The target is a bacterial TrpR-like protein of the YerC/YecD family, and the binder is an 80-residue minibinder with three helices.

Target sequence: MKTQFLSNNKETKELRHAVLLLKNADEAARFFRDLLTPEEIREFGRRWSAAQLIDKGVSYRTVARQTGLSTATITRVARWLKKGMGGYALVLKRLKR

Starting design: SKDRLFIIGFLFSFAQSQYDRAEDRLARDPDNETAREMVAVAEAAREEAAKDPENLFEIMAEYFAQMFFIKRKLDAEDAS

A model of the two together, with the target as the first chain:
Amino acid sequence: MKTQFLSNNKETKELRHAVLLLKNADEAARFFRDLLTPEEIREFGRRWSAAQLIDKGVSYRTVARQTGLSTATITRVARWLKKGMGGYALVLKRLKR
Amino acid sequence: SKDRLFIIGFLFSFAQSQYDRAEDRLARDPDNETAREMVAVAEAAREEAAKDPENLFEIMAEYFAQMFFIKRKLDAEDAS
């Protein structure tokens, strides 16, 4: 499969498959809670919230206040929104439809 | 659906957080093999997403899966 980049072991394949089976936010929350620490989940959720706010034109100061993220992290999120894998921009565009 | 799109957004946030962590580690420890592996996975995912943006959920699932196990190695290194 062309989406296998560096690892082809069984555990990676099984985890990828499990992620692809997730149907909604509730299933995802329960799944990720078993895999990640509460702090990691909060950080990643805050980054996603920041991306949405930045895309809407909210100032970095207001984004920092609303999300609790540092200005440095918000700058990195904005950079990924513009230049990352193209995925934030694509996902946010589809959410607006 | 919006649910699937929010899952993808979370996966991106995980992946970019781990990429940022790896870059910061390499700035002070350029020989760290685990952080180099994290960067390599991120660059491979970027290349694949550029080639096939309509397959983004599958690409992000793969990226998450690979990065998850590599990050656990780095977590273990940090704990020792």
């Amino acid at each position: 499969m062309k989406t296998q980049f560096l690892s082809n072991n069984k555990e990676t394949k099984e985890l990828r498959h499990a992620v692809l089976l997730l149907k909604n936010a509730d299933e995802a929350a329960r799944f990720f809670r078993d895999l990640l620490t509460p702090e990691e989940i909060r950080e990643f959720g805050r980054r996603w919230s920041a991306a949405q706010l930045i895309d809407k034109g909210v100032s970095y100061r207001t984004v920092a206040r609303q999300t609790g993220l540092s200005t440095a992290t918000i700058t990195r999120v904005a950079r990924w929104l513009k230049k990352g894998m193209g995925g934030y921009a694509l996902v946010l565009k589809r959410l607006k439809r | 659906s919006k649910d699937r799109l929010f899952i993808i957004g979370f996966l991106f946030s995980f992946a970019q957080s781990q990429y940022d962590r790896a870059e910061d580690r390499l700035a002070r420890d350029p020989d760290n093999e685990t952080a180099r592996e994290m960067v390599a996975v991120a660059e491979a995912a970027r290349e694949e997403a550029a080639k096939d943006p309509e397959n983004l959920f599958e690409i992000m699932a793969e990226y998450f899966a690979q990065m998850f196990f590599i990050k656990r190695k780095l977590d273990a290194e940090d704990a020792s």

Binder helix 1 runs from target V91 and L95, past F32, F44 and W48, to R47, R76 and W80. Helix 3 lies against target L15, V19, L20 and L35, while helix 2 makes little contact. All structures and binding outcomes here are predictions, with no experimental affinity data behind them. Each round mutates the binder and compares it with the reference, the best design so far.

## Round 1

Q: What does M60L+E62A do?

A: Predicted binding is essentially unchanged. In helix 3, L60 gives up the methionine's contact with target M85. A62 loses the salt bridge to target R16 but still rests against it and F5. Neither lost interaction seems essential.

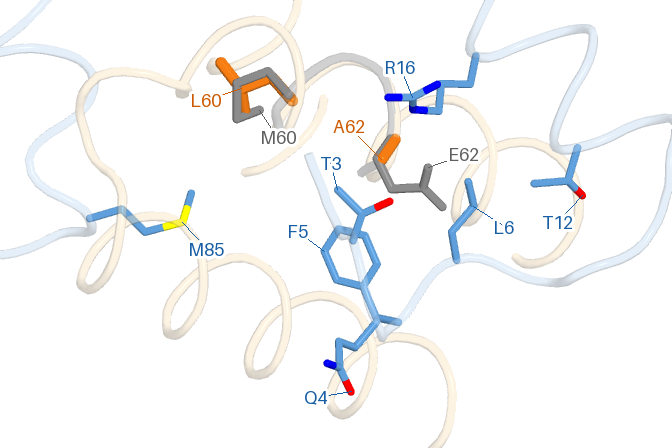
E62A and M60L near target F5, R16 and M85, with old side chains gray, new ones orange and target residues blue. Only one of the repeated predictions is pictured each time, with dashes for its possible hydrogen bonds; the text counts only contacts that most of the models share.

## Round 2

Q: How does E23K+Y63E fare?

A: The pair is predicted to be tolerated. Position 23 only brushed target R76, so its charge reversal probably falls outside the interface. E63 retains little of the tyrosine's packing on target M85, again suggesting a dispensable contact.

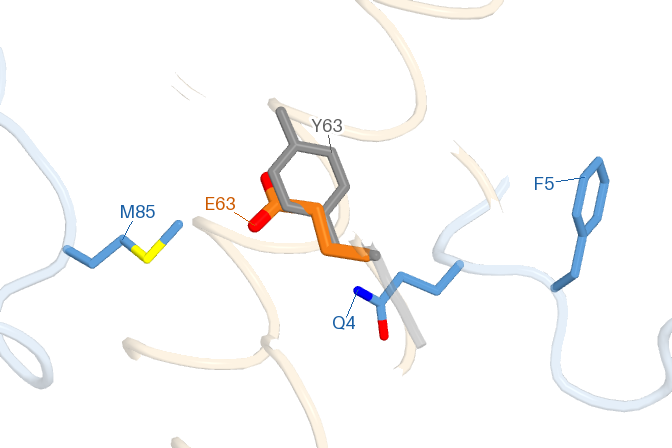
Y63E beside target Q4, F5 and M85.

## Round 3

Q: What about E48W+K71H?

A: Predicted affinity stays about level. W48 in binder helix 2 gains packing against target F5, while H71 trades a salt bridge with target E40 for a hydrogen bond. Both effects may be small, or they may cancel.

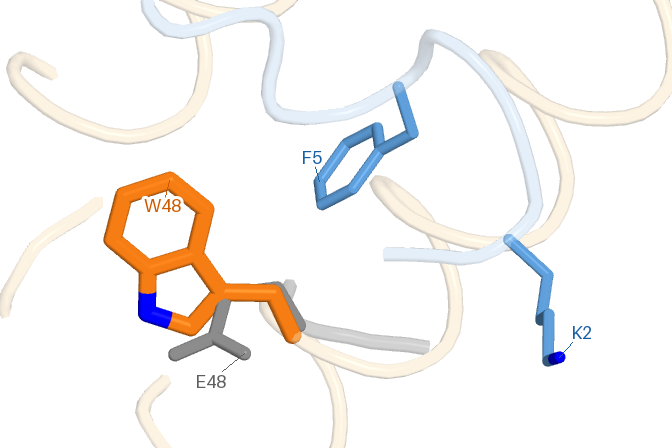
E48W with target K2 and F5.

## Round 4

Q: What follows from E62D+F68E?

A: Predicted binding is reduced. D62 preserves the salt bridge to target R16, so suspicion falls on position 68. Its phenylalanine lay against target L15, L35 and L36; glutamate loses L36 and puts a charge among leucines, where shedding water is costly.

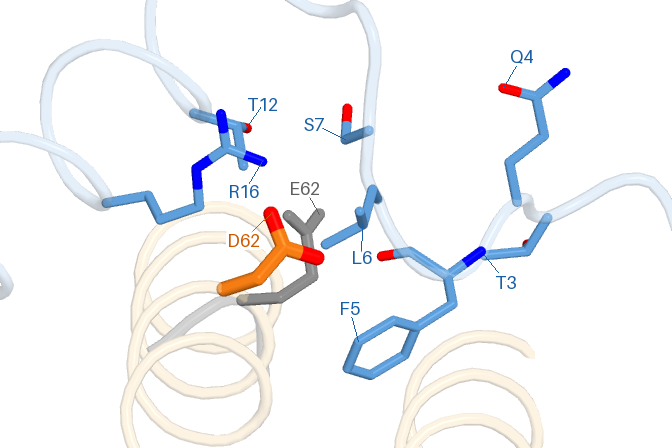
E62D near target F5, L6 and R16.

## Round 5

Q: Does A61T+F69S make a difference?

A: Hardly any is predicted. T61 keeps the alanine's contacts with target V19 and L20 and adds R16. S69 abandons most of the ring's packing on target E11, T12 and L15, though binder R72 gains a salt bridge to E11.

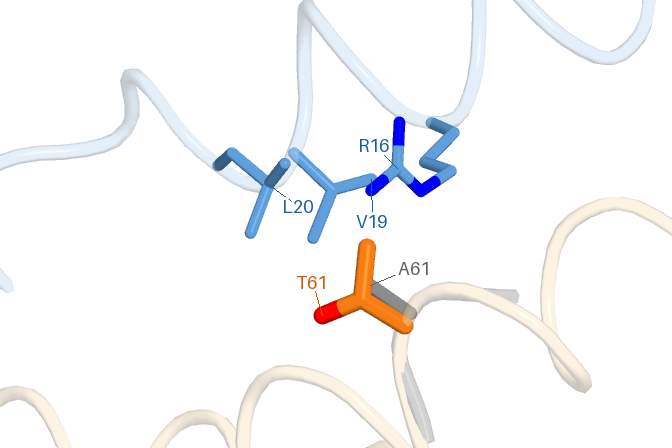
A61T against target R16, V19 and L20.

## Round 6

Q: And A61G+F69E, at the same positions?

A: These too are predicted to be tolerated. G61 only grazes the target, and E69 replaces aromatic packing with a hydrogen bond to target T12. This partly polar patch apparently does not require a ring.

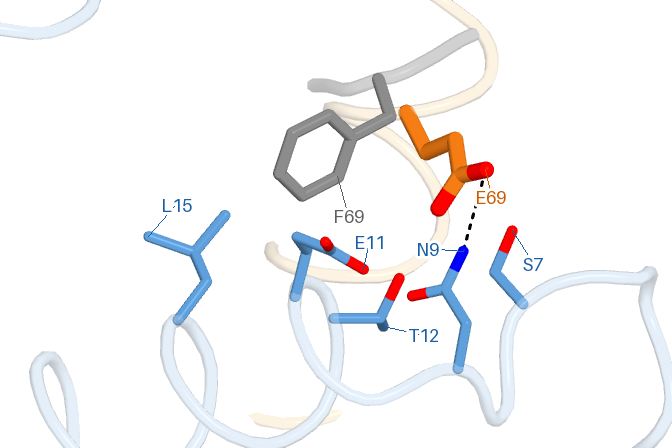
F69E near target E11, T12 and L15.

## Round 7

Q: What is the effect of E23M+I59V+E62N+A65K?

A: Predicted affinity is lower. M23 and V59 make no lasting target contact. N62 loses target F5 and the R16 salt bridge, although round 1 tolerated losing that bridge. K65 is the likelier cause: it loses the alanine's contact with target L15 and brings positive charge beside R16.

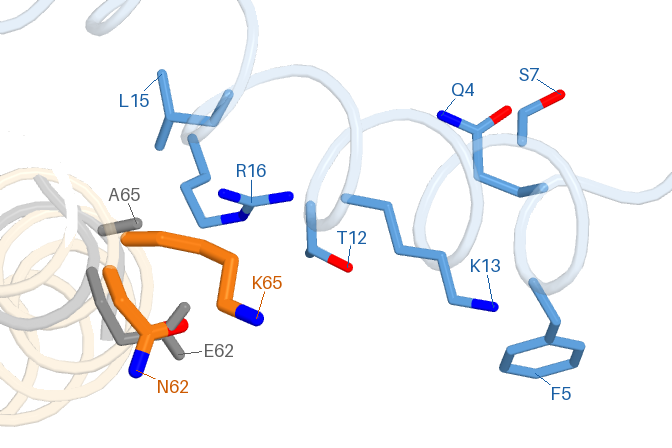
A65K and E62N near target F5, T12, L15 and R16.

## Round 8

Q: How does F6Q+S17A compare?

A: Predicted binding is improved, and this design becomes the reference. In helix 1, Q6 still lies against target W48 and adds hydrogen bonds to it and Q52, which phenylalanine cannot form. A17 loses the serine's hydrogen bond to target E43 but stays against F44 and R47, and alanine favors a helix. Either mutation could be responsible.

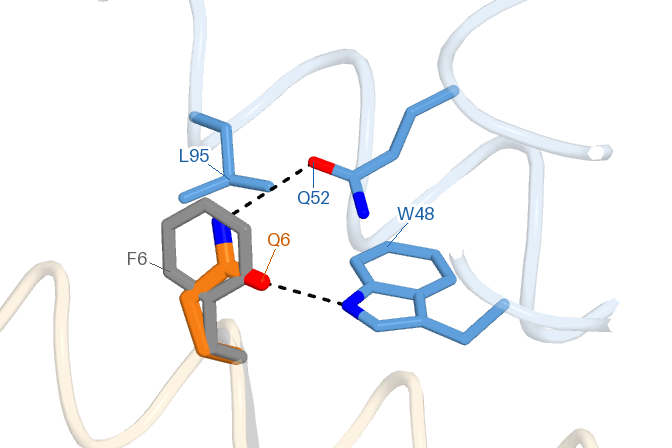
F6Q with target W48, Q52 and L95.

## Round 9

Q: What happens with I7P+D20E+D24E+F57A?

A: The set is predicted to be severely damaging. P7 still meets target A28, but proline tends to disrupt helices. A57 removes most of the ring's packing on target V19 and L20. E20 forms salt bridges to target R47 and R76, while E24 loses its own to R76. The proline and missing ring are plausible causes, though neither is isolated.

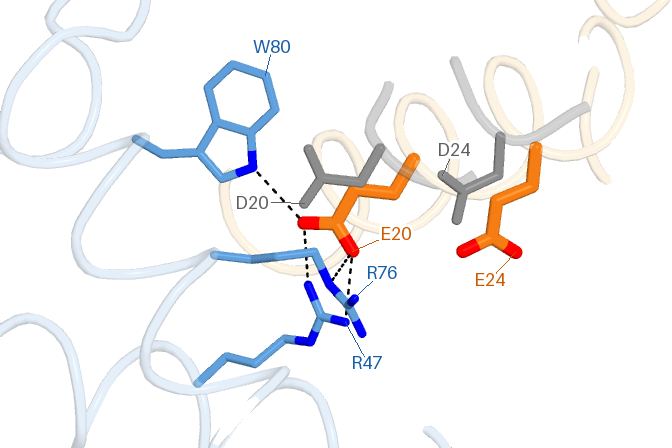
D20E and D24E near target R47, R76 and W80.

## Round 10

Q: Where does I8W+F12S+Y63I+A65F lead?

A: It is predicted to diminish binding. W8 leaves target V91 for V19 and L20. S12 hydrogen-bonds to target W80 and the Y88 backbone but loses G87. I63 keeps target F5 and adds M85, while F65 reaches on to V19 and F31. The added contacts do not explain the decline; the two large rings may crowd the interface.

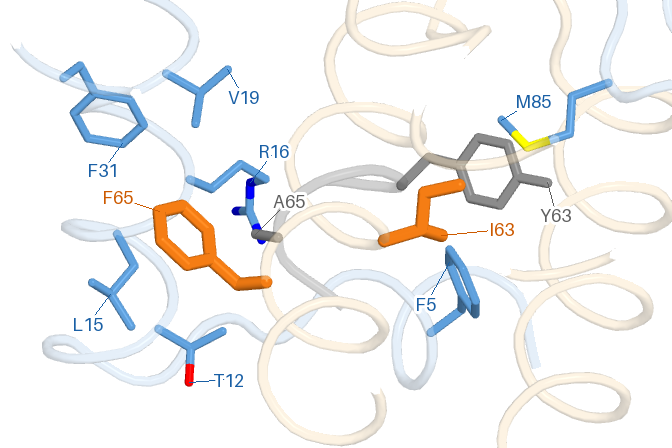
A65F and Y63I near target F5, L15, V19, F31 and M85.

## Round 11

Q: What comes of E62N+D75E?

A: Predicted binding holds steady. N62 swaps the salt bridge to target R16 for a hydrogen bond and releases T3, Q4 and F5. E75 leaves a negative charge near target E40, as before. This makes E62N a less likely cause of the decline in round 7.

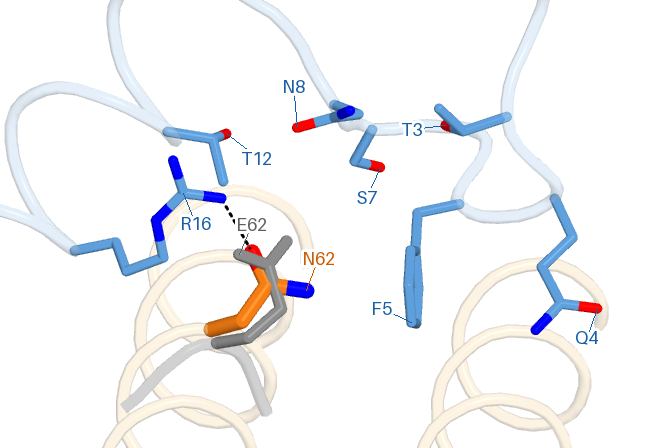
E62N near target T3, Q4, F5 and R16.

## Round 12

Q: How does Q18I+D20L turn out?

A: Predicted affinity drops. Position 18 had only a glancing contact with target F44, now gone. L20 in the binder still meets target R76 but forfeits the aspartate's salt bridge to R47 and hydrogen bond to W80. A site flanked by arginines probably prefers an acid.

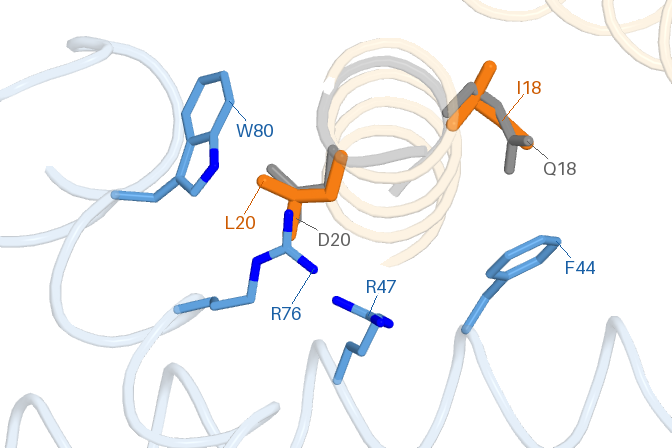
D20L and Q18I near target F44, R47, R76 and W80.

## Round 13

Q: What does D3L+F10Y change?

A: The pair is predicted to be damaging. L3 remains against target N24 and A25 but loses the hydrogen bond to the A25 backbone. Y10 keeps target F44 and G45 but leaves F32 and L36 for W48, perhaps because its hydroxyl suits that hydrophobic pocket poorly. Both could contribute.

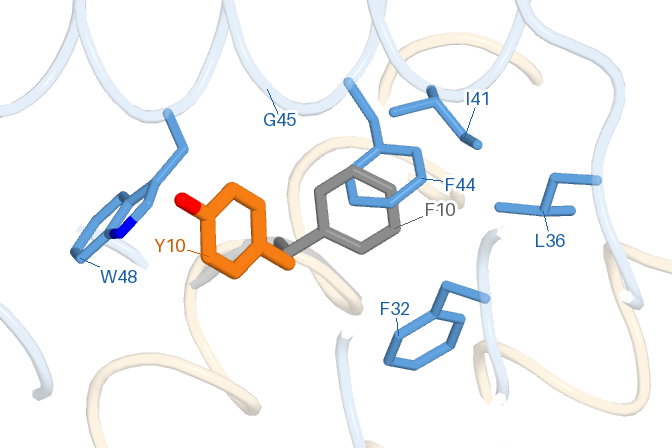
F10Y among target F32, L36, F44, G45 and W48.

## Round 14

Q: What is the result of S13A+Q66K?

A: It is predicted to boost binding, and both mutations join the reference. A13 stays against target R47 and W48 but loses the serine's hydrogen bonds to Y88 and the W48 backbone. K66 largely withdraws from target S7 and T12. These losses do not explain the gain. Alanine may steady helix 1, where binder Q16 now hydrogen-bonds to target R47 and touches V77.

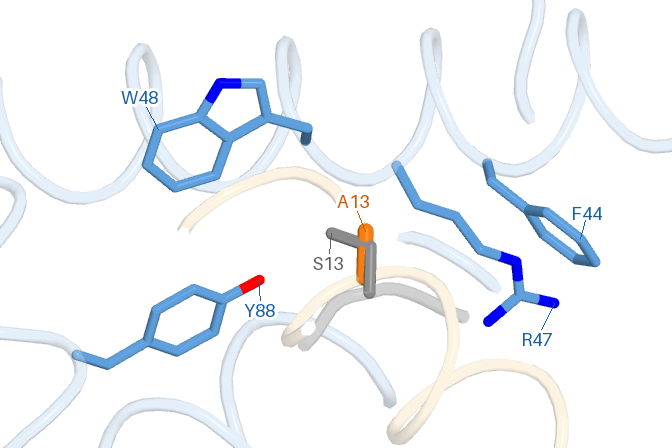
S13A among target F44, R47, W48 and Y88.

## Round 15

Q: How about F12I+R36Q+A42V+A45F?

A: Predicted affinity is higher, and all four are carried forward. I12 keeps the phenylalanine's contacts with target G87 and Y88 and adds W80 and G86. From helix 2, V42 now packs against target W80 and F45 against G86, where the alanines contributed little. Position 36 stays clear of the target. Fuller nonpolar coverage of W80 and the nearby glycine loop may explain the gain, but no single mutation can be credited.

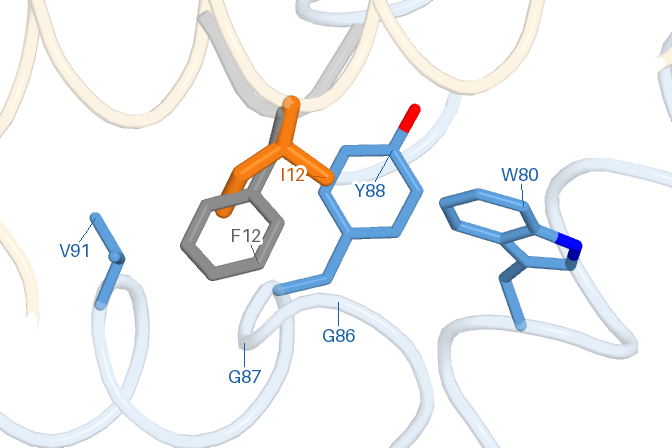
F12I against target W80, G86, G87 and Y88.

## Round 16

Q: What does I8M+Q16E+A17D+F57M bring?

A: Predicted binding is sharply reduced. M8 keeps target V91, while M57 holds V19 but loses L20. E16 keeps the hydrogen bond to target Y88 but loses those to R47 and the R76 backbone. D17 gains a salt bridge to R47 yet sits close to the like-charged target E43. Repulsion, lost hydrogen bonds and thinner packing may all contribute.

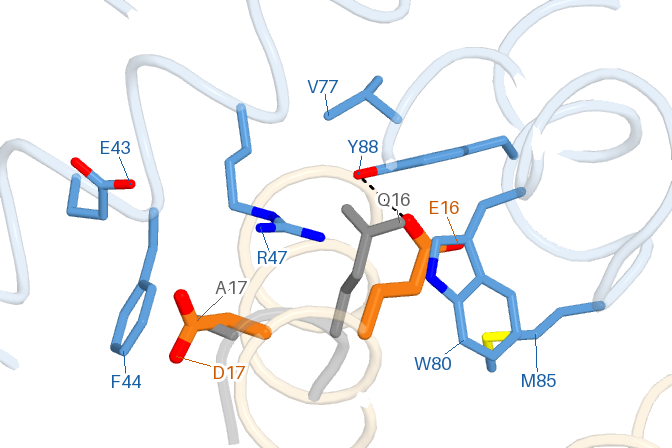
Q16E and A17D near target E43, F44, R47, W80 and Y88.

## The best design

The round 15 design is the best overall, with far better predicted binding than the start and a confidently modelled interface. It carries F6Q+F12I+S13A+S17A+R36Q+A42V+A45F+Q66K.

Final sequence: SKDRLQIIGFLIAFAQAQYDRAEDRLARDPDNETAQEMVAVVEAFREEAAKDPENLFEIMAEYFAKMFFIKRKLDAEDAS

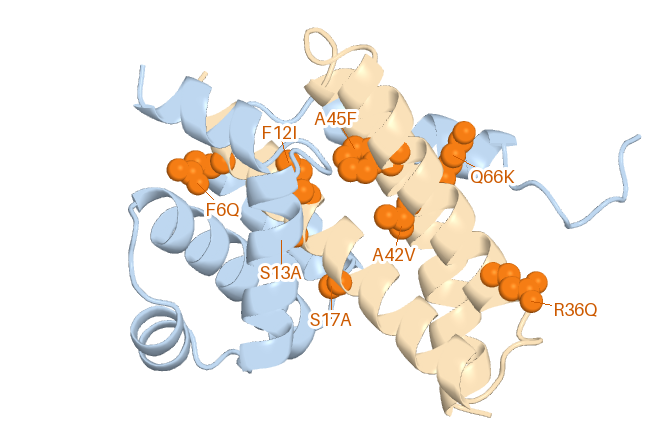
The final complex, with the target pale blue, the binder pale orange and side chains that differ from the start as orange spheres.

## What this target wants

Because mutations came in groups, these preferences are inferences. The predictions favor a hydrophobic core, with binder F10 against target F32, L36 and F44, F57 against V19 and L20, and F64 and F68 against L15 and L35. They also favor nonpolar side chains at binder 12, 42 and 45, covering target W80 and the G86–G87 loop, and alanine at binder 13, 17 and 65.

Polar groups do best where they have partners: binder Q6 with target W48, Q16 with R47 and Y88, and acids at 20 and 24 with the arginines R47 and R76. Binder positions 60 to 63 and 69 accept some variation.

The predictions argue against proline in helix 1, large side chains at binder 65, acids at 17 or 68, a hydroxyl on the ring at 10, and removing the ring at 57 or the charge at 20.